Mutations in a minibinder against LptC

The target was the LPS export ABC transporter periplasmic protein LptC from Ignavibacteriota.

Target sequence: MTKKSIALFLPLLIFIACASKDEKLLNYKTYVQKISNTVKYEDGFNTIKVIKEKRSIFRSYFLEDELVFINEDLSIGNWGTSANSYFYKNNELIYYTENGIYRIIDSTNKINKFQIRGSIYFDGNEILEAERTKSYGTIEYTQDDVKGIIEHSILLRELARKNKPRN

Starting minibinder sequence: MSGIKFTRNEIIEIAVIMDRFVALNGGKVSKETKRIIKKIAKDLAEQLEELGDEEQMEELKEVFDLNK

Computed backbone of the complex, before any changes:
């Protein structure tokens, strides 16, 4: 392979990789819409998990013995609550959303509230697409945020499987 | 007293309803309401134990502070 052949081949590989990511993202968005339109509330089941000051109450949905969706109400002591959703495909988290209301005590001991909204499409541990806002401003997901979300989604997945009603 | 027996899923659903009622009121419910909620939660915890779901029984006790 000559230097000219390598130079031509490299731009082509980059183009193919970008098209593959866009195709995967579109595929996941279509899957998420399909699951959202398919699951019925009455077919889900609730589970409770308390870890220190965190209280998770979540409803799990299986289609053909595969976990596809979790809707979670998460409380963190008196500091906040969040309505989260988790979409799974092939036992992996592919889409996450959050909508939470939190409070902090500022330097004057005054309580201030803020809202966090966000969503992430995943490819394994990587972000395909993400949006996040804090009240009215755009913010980013950190690596620690992403790690925490994935770890929590795994905990919920395992609890959902353990507590799945028998047929 | 002969009471109403619930399935595991019904028990957890009732617990979620009670927890969300308290949350909607910012945790500020009357003493009588708190007493009724704890009374119901104790019965539901016993039913989970009878069904063999010790893990969810303990989670339910934690949510409603039944171990104090």
């Amino acid at each position: 392979m000559t230097k000219k052949s390598i130079a031509l081949f490299l731009p082509l590989l980059i183009f193919i990789a970008c098209a593959s990511k866009d195709e995967k993202l579109l595929n996941y968005k279509t899957y998420v819409q399909k699951i959202s339109n398919t699951v019925k509330y009455e077919d889900g089941f609730n589970t409770i998990k308390v870890i220190k000051e965190k209280r998770s109450i979540f409803r799990s949905y299986f289609l053909e013995d595969e976990l596809v969706f979790i809707n979670e109400d998460l409380s963190i002591g008196n500091w906040g609550t969040s309505a989260n959703s988790y979409f799974y495909k092939n036992n992996e988290l592919i889409y996450y959303t959050e909508n939470g209301i939190y409070r902090i005590i500022d330097s004057t001991n005054k309580i201030n509230k803020f809202q966090i909204r966000g969503s992430i499409y995943f490819d394994g541990n990587e972000i395909l697409e993400a949006e996040r806002t804090k009240s009215y401003g755009t913010i980013e997901y950190t690596q620690d945020d992403v790690k925490g979300i994935i770890e929590h989604s795994i905990l919920l997945r395992e609890l959902a499987r353990k507590n799945k009603p028998r047929n | 007293m002969s009471g109403i027996k619930f399935t595991r899923n019904e028990i957890i659903e009732i617990a979620v309803i009670m927890d969300r009622f308290v949350a909607l009121n910012g945790g500020k419910v009357s003493k009588e309401t708190k007493r009724i909620i704890k009374k119901i939660a104790k019965d539901l915890a016993e039913q989970l134990e009878e069904l063999g779901d010790e893990e969810q029984m303990e989670e339910l006790k934690e949510v409603f502070d039944l171990n104090k």

All structures and changes in binding described here were computed, and none was measured.

1. E13D shortened an acidic side chain in the binder's first helix, where Glu13 had hydrogen-bonded to target Asn46 and formed a salt bridge with target Arg59. Computed binding went up, and the mutant became the baseline. Asp13 lost the salt bridge in this model but kept the bond to Asn46 and added one to target Tyr41. Binder Arg8 traded its contact with target Asn163 for a hydrogen bond to the Asn46 backbone. The shorter side chain may have let the helix settle more closely against the Asn46 strand.

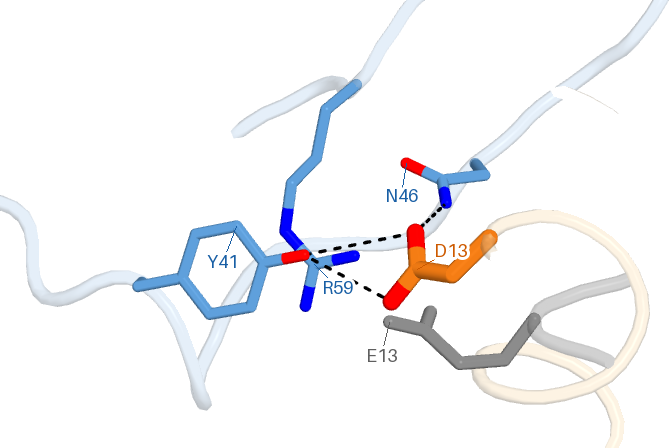
E13D near target Tyr41, Asn46 and Arg59, with the old side chain in gray, the new one in orange and target residues in blue. Each close-up shows one of several predicted models, with close polar atoms joined by dashes; only those that persist from model to model count as bonds in the text.

2. Q56F put an aromatic ring in the binder's third helix, where Gln56 had rested against target Thr47 and Ile48 and hydrogen-bonded to the Ile48 backbone. The mutant ranked far worse than the baseline and was dropped. It could not be placed reliably on the target, but a bulky, rigid ring may fit poorly so close to the strand's polar backbone.

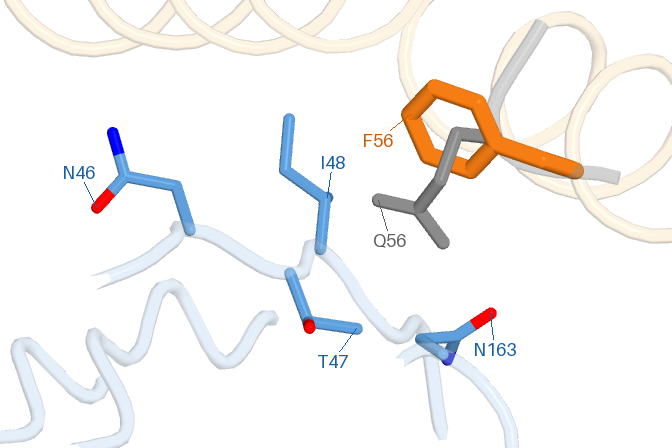
Q56F with target Asn46, Thr47, Ile48 and Asn163.

3. E55R reversed a charge in the third helix. Binder Glu55 had lain against target Lys162 and formed a salt bridge with it. This mutant was predicted to bind more weakly and was set aside. Its position on the target was uncertain, though a plausible cause was that an attraction to the lysine had become a repulsion.

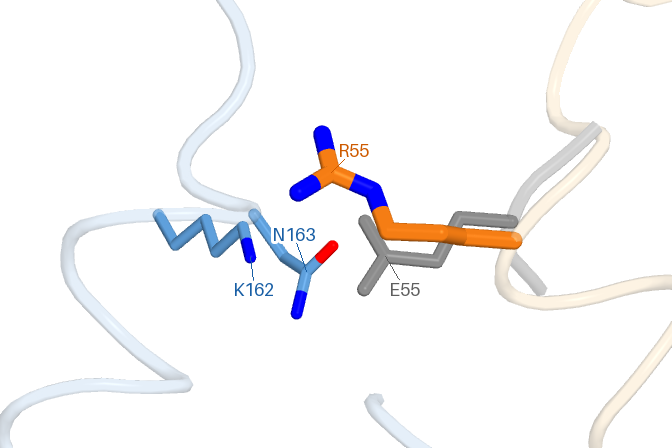
E55R beside target Lys162 and Asn163.

4. D19T replaced Asp19, a first-helix residue that had formed a salt bridge with target Arg55. Computed binding went down, so the aspartate stayed. No dependable model of the complex emerged. Threonine cannot balance the arginine's charge, and its branched side chain is not well suited to helices, so either property could have contributed.

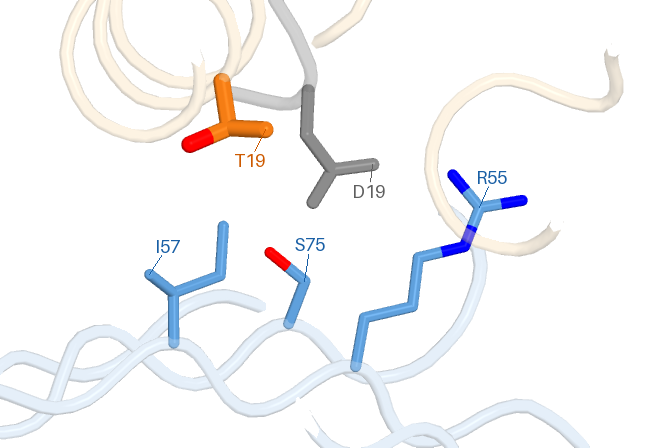
D19T with target Arg55, Ile57 and Ser75.

5. N25Y introduced a larger, aromatic residue in the first helix, where Asn25 had made no consistent contact with the target. The ranking was essentially unchanged, and the mutation was not kept. Tyr25 also failed to engage the target, which suggested that this position lay outside the binding surface.

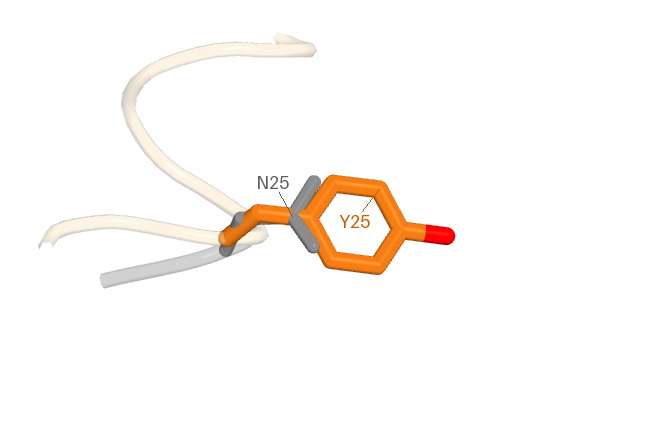
N25Y, with the old binder laid onto the new pose and no target residue near enough to be drawn.

6. E62L exchanged an acid for a hydrophobic residue in the third helix, where Glu62 had leaned on target Val50. The mutant performed about as well as the baseline in silico and was not adopted. Leu62 touched the same valine. The carbon portion of the glutamate probably already supplied what this contact had to offer.

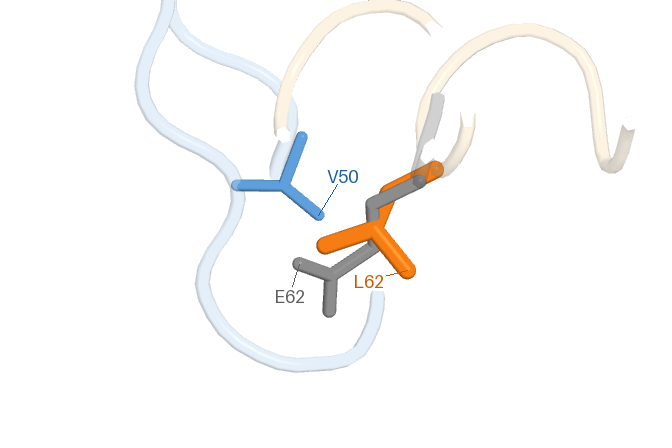
E62L next to target Val50.

7. Q56D placed a short acid at binder Gln56, the residue that had contacted target Thr47 and Ile48 and bonded to the Ile48 backbone. Computed binding held level, and the baseline stood. Asp56 gave up those contacts and only grazed target Asn163. Elsewhere, binder Arg8 touched Asn163, binder Val16 met Ile48, and binder Glu55 gained a salt bridge with target Lys49, perhaps making up the loss. Alongside Q56F, this suggested that the glutamine's bond was dispensable and that the ring's bulk or hydrophobicity had been the problem.

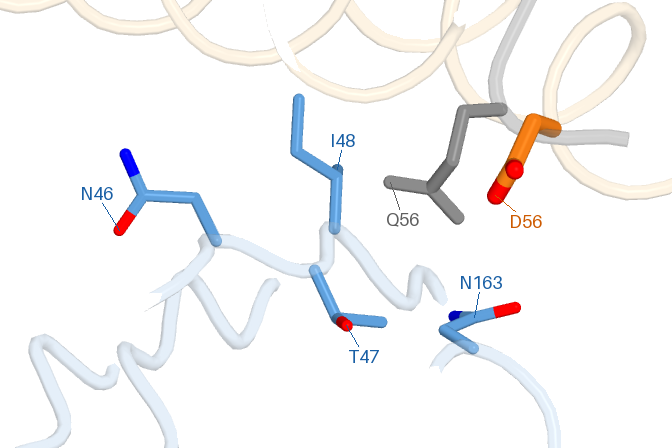
Q56D with target Asn46, Thr47, Ile48 and Asn163.

8. N9W put the largest aromatic side chain into the first helix. Binder Asn9 had hydrogen-bonded to the backbone of target Gly44 and Asn46 and sat against target Phe45. The mutant underperformed in silico and was discarded. Its binding arrangement could not be established. A small amide can both donate and accept hydrogen bonds along an exposed backbone, and tryptophan probably matched neither that chemistry nor the available space.

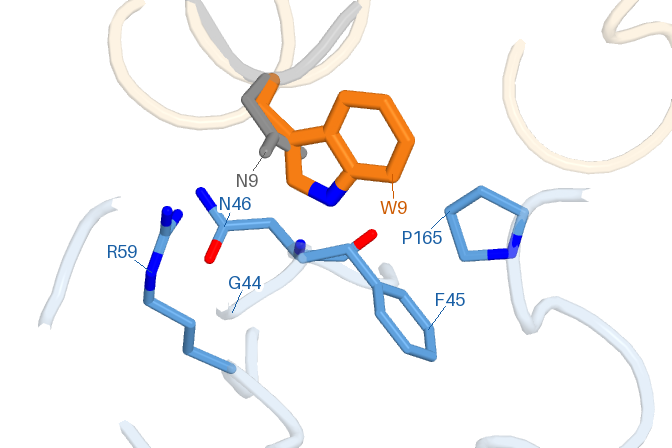
N9W laid onto the earlier design's pose, with target Gly44, Phe45, Asn46 and Arg59.

9. R8Y changed the neighbouring first-helix residue, Arg8, which had hydrogen-bonded to the backbone of target Asn46. It ranked worse, and the arginine was retained. The prediction did not settle on a trustworthy complex. Tyrosine can donate a hydrogen bond, but its stiff ring may have been unable to deliver one where the long, flexible arginine had.

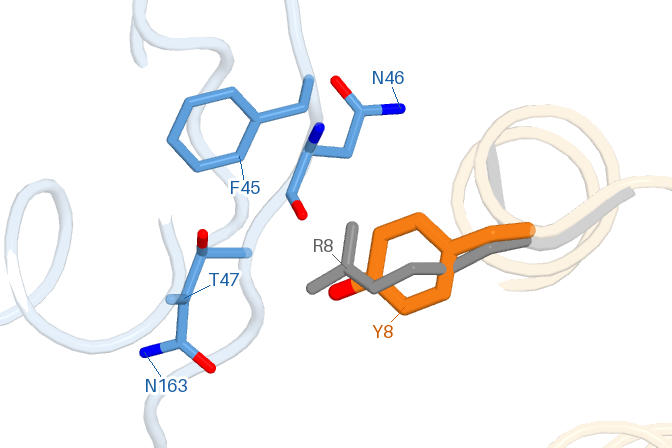
R8Y laid onto the earlier design's pose, with target Phe45, Asn46, Thr47 and Asn163.

10. A23S added a hydroxyl to Ala23, a first-helix residue with no steady hold on the target. The mutant was predicted to bind more tightly and became the baseline, now carrying E13D+A23S. Ser23 hydrogen-bonded to target Arg55, which was also the partner of binder Asp19 one helical turn away. The gain probably came from giving the arginine another polar partner while adding very little bulk.

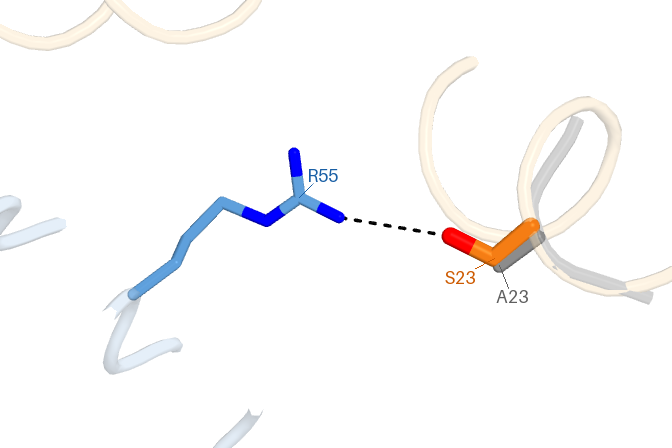
A23S near target Arg55, with the old binder laid onto the new pose.

11. E59D shortened Glu59 in the binder's third helix. The glutamate had lain across target Ile48 and Lys49, formed a salt bridge with Lys49, and hydrogen-bonded to the backbone of target Val50. Computed binding stayed about the same, and the mutation was not carried forward. Asp59 lost the salt bridge but preserved the backbone bond and the contact with both side chains. Binder Glu55 and Gln56 also eased away from target Lys162 and Thr47, respectively. The salt bridge therefore appeared to contribute little.

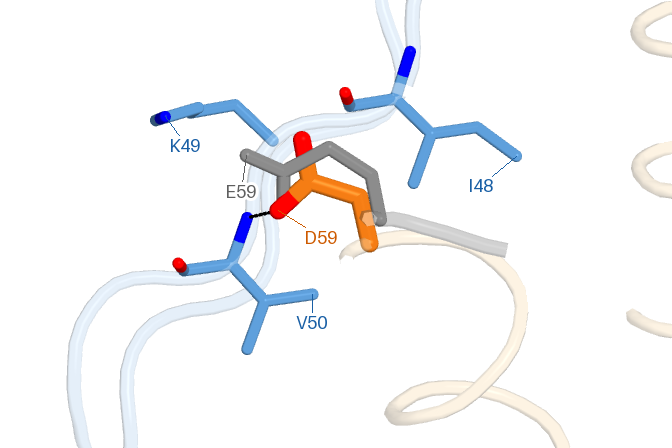
E59D with target Ile48, Lys49 and Val50.

12. R8Q substituted a shorter, neutral polar residue for binder Arg8, which in this baseline had hydrogen-bonded to target Asn163 as well as to the Asn46 backbone. Computed binding went down, and the mutant was rejected. Gln8 made no lasting target contact, and binder Gln56 lost touch with target Thr47. Since neither glutamine nor tyrosine had stood in for it, arginine's reach and charged hydrogen-bonding tip both seemed likely to matter.

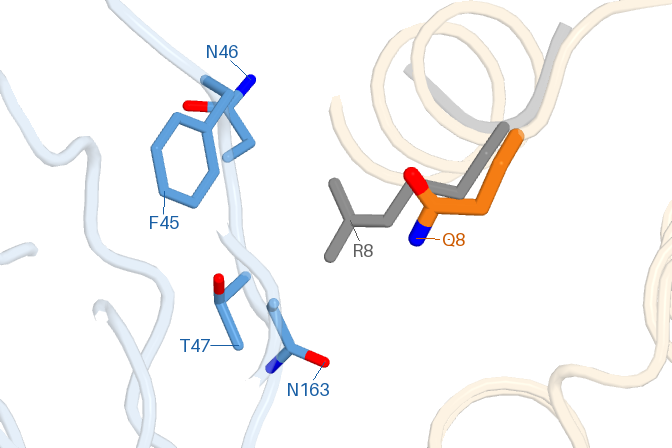
R8Q with target Phe45, Asn46, Thr47 and Asn163.

13. E59V placed a branched hydrophobic residue at binder Glu59, which had contacted target Ile48, paired with target Lys49 and bonded to the Val50 backbone. The mutant was predicted to bind far more weakly, leaving the baseline in place. No reliable docked structure was obtained. Aspartate had lost the salt bridge at no clear cost, so the likelier cause was valine's inability to hydrogen-bond to the backbone, possibly compounded by its awkward shape in a helix.

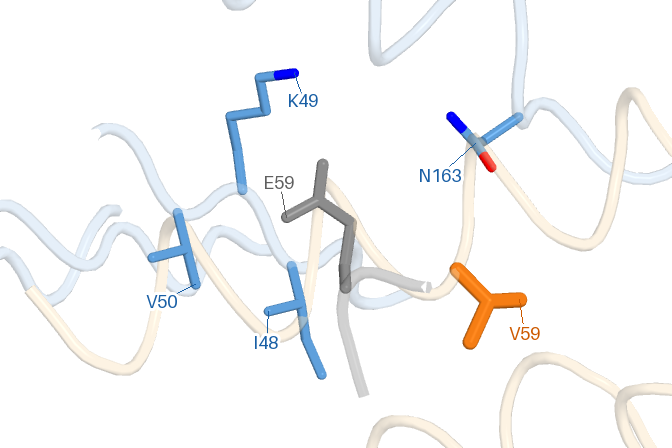
E59V laid onto the earlier design's pose, with target Ile48, Lys49, Val50 and Asn163.

14. V16R brought a long, positive side chain to the middle of the first helix, where Val16 had nestled against target Asn46 and Ile57. Computed binding went up by a large margin, and E13D+V16R+A23S became the baseline. Arg16 kept the Ile57 contact, hydrogen-bonded to target Asn71, and lay against target Asp73 in a salt bridge. The binder shifted on the target, with its Asn9 regaining backbone bonds to Gly44 and Asn46, while its Arg8 lost the bond to Asn163 and its Glu55 no longer rested on Lys162. Arginine probably suited the site because its carbon chain could cover the isoleucine while its tip reached polar groups beyond valine's range. The shift may also have helped.

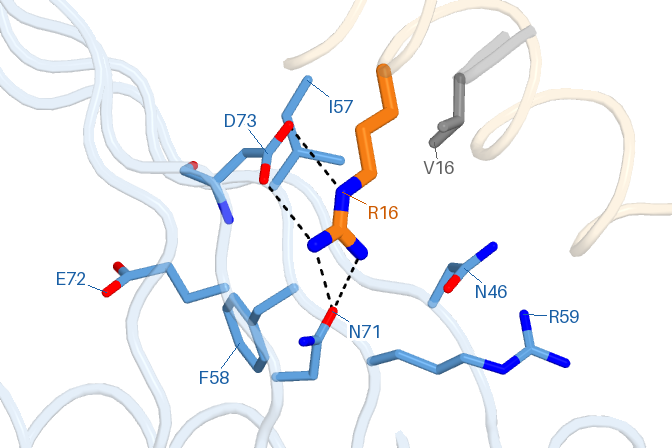
V16R with target Asn46, Ile57, Asn71, Glu72 and Asp73.

15. L24I moved the branch point of a hydrophobic side chain in the first helix, where Leu24 had touched target Thr81. The mutant ranked level with the baseline and was not taken further. Ile24 lost that contact, while its backbone hydrogen-bonded to target Arg103. Binder Arg16 picked up contact with target Glu72, but binder Lys28 came close to the like-charged target Lys113. These gains and losses may have cancelled out.

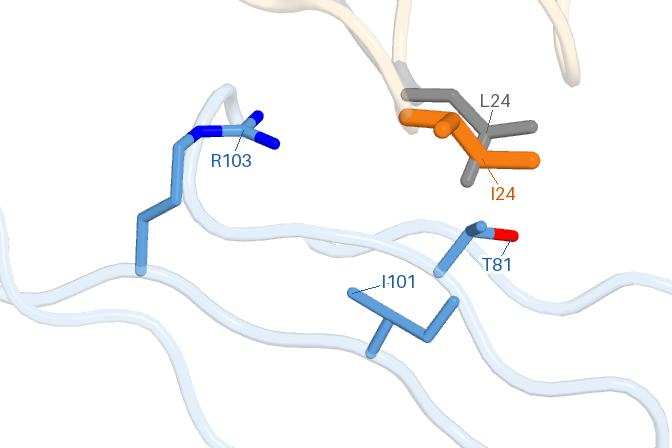
L24I with target Thr81, Ile101 and Arg103.

16. A15M lengthened a first-helix residue, Ala15, that had only brushed target Ile48 and Ile57. The mutant underperformed the baseline in silico, so alanine remained. Met15 made fuller contact with both isoleucines, and binder Asp19 also reached Ile57, but binder Leu60 lost its contact with Ile48. The contacts alone did not explain the decline. Methionine may have crowded space that the third helix was already using.

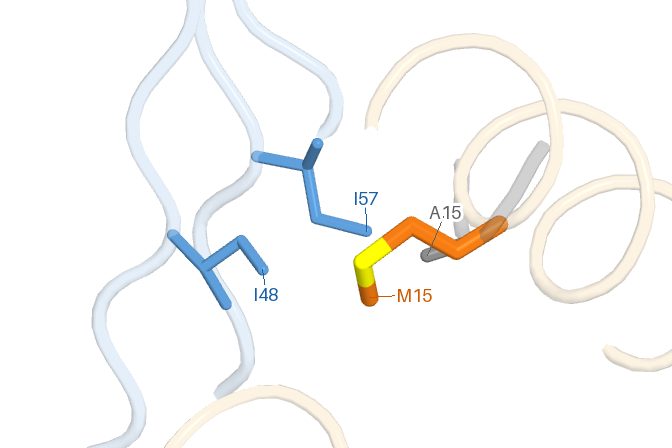
A15M beside target Ile48 and Ile57.

17. E59Q removed the charge from binder Glu59 while keeping its length. The glutamate had touched target Ile48 and Lys49, with a salt bridge to the lysine and a hydrogen bond to the Val50 backbone. There was no clear change in computed binding, and the baseline was kept. Gln59 let go of Lys49 but retained the Ile48 contact and the backbone bond. Glutamate, aspartate and glutamine all made that bond and ranked alike, whereas valine could not, so hydrogen bonding seemed to matter more here than charge.

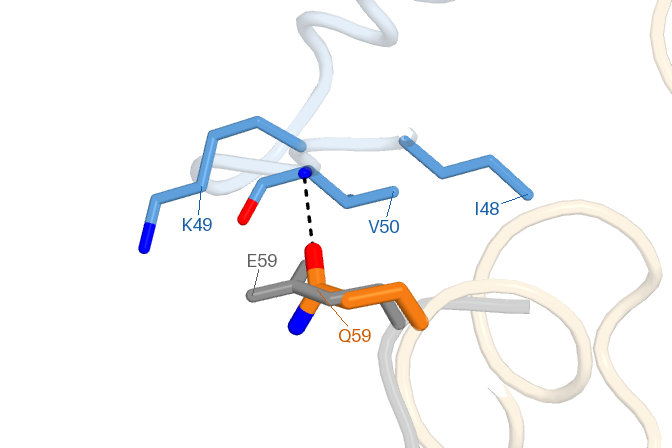
E59Q with target Ile48, Lys49 and Val50.

The best design was E13D+V16R+A23S, which was predicted to bind far more tightly than the starting minibinder. In its confidently modelled interface, Asp13 also formed a salt bridge with target Arg59, and Ser23 also bonded to target Ser75 and touched target Thr81.

Final sequence: MSGIKFTRNEIIDIARIMDRFVSLNGGKVSKETKRIIKKIAKDLAEQLEELGDEEQMEELKEVFDLNK

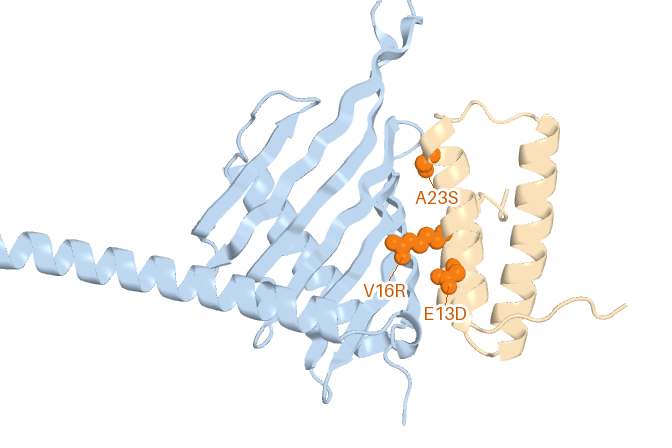
The whole final complex, with the target in pale blue, the binder in pale orange and the side chains that differ from the start as orange spheres.

The predictions favored a binder that met this target's strands with well-fitted polar side chains. In the first helix, they favored a long donor at Arg8 and a small amide at Asn9 for the backbone around target Asn46, and a short acid at Asp13 for target Tyr41, Asn46 and Arg59. The largest predicted gain came from Arg16, which spanned target Ile57, Asn71 and Asp73. Target Arg55 was best served by an acid at binder position 19 and a small hydroxyl at 23. Binder Ile12, against target Asn46 and Ile48, and binder Arg20, paired with target Asp73, were part of the interface but went untested.

In the third helix, the predictions favored an acid at position 55, facing target Lys162, and a polar residue at 59 able to bond to the target's Val50 backbone. The substitutions tried at binder positions 24, 25 and 62 made little difference, as did aspartate at 56. The changes to avoid, judging by computed binding, were aromatic rings at 8, 9 or 56, glutamine at 8, added bulk at 15, loss of the acid at 19, a positive charge at 55 and valine at 59.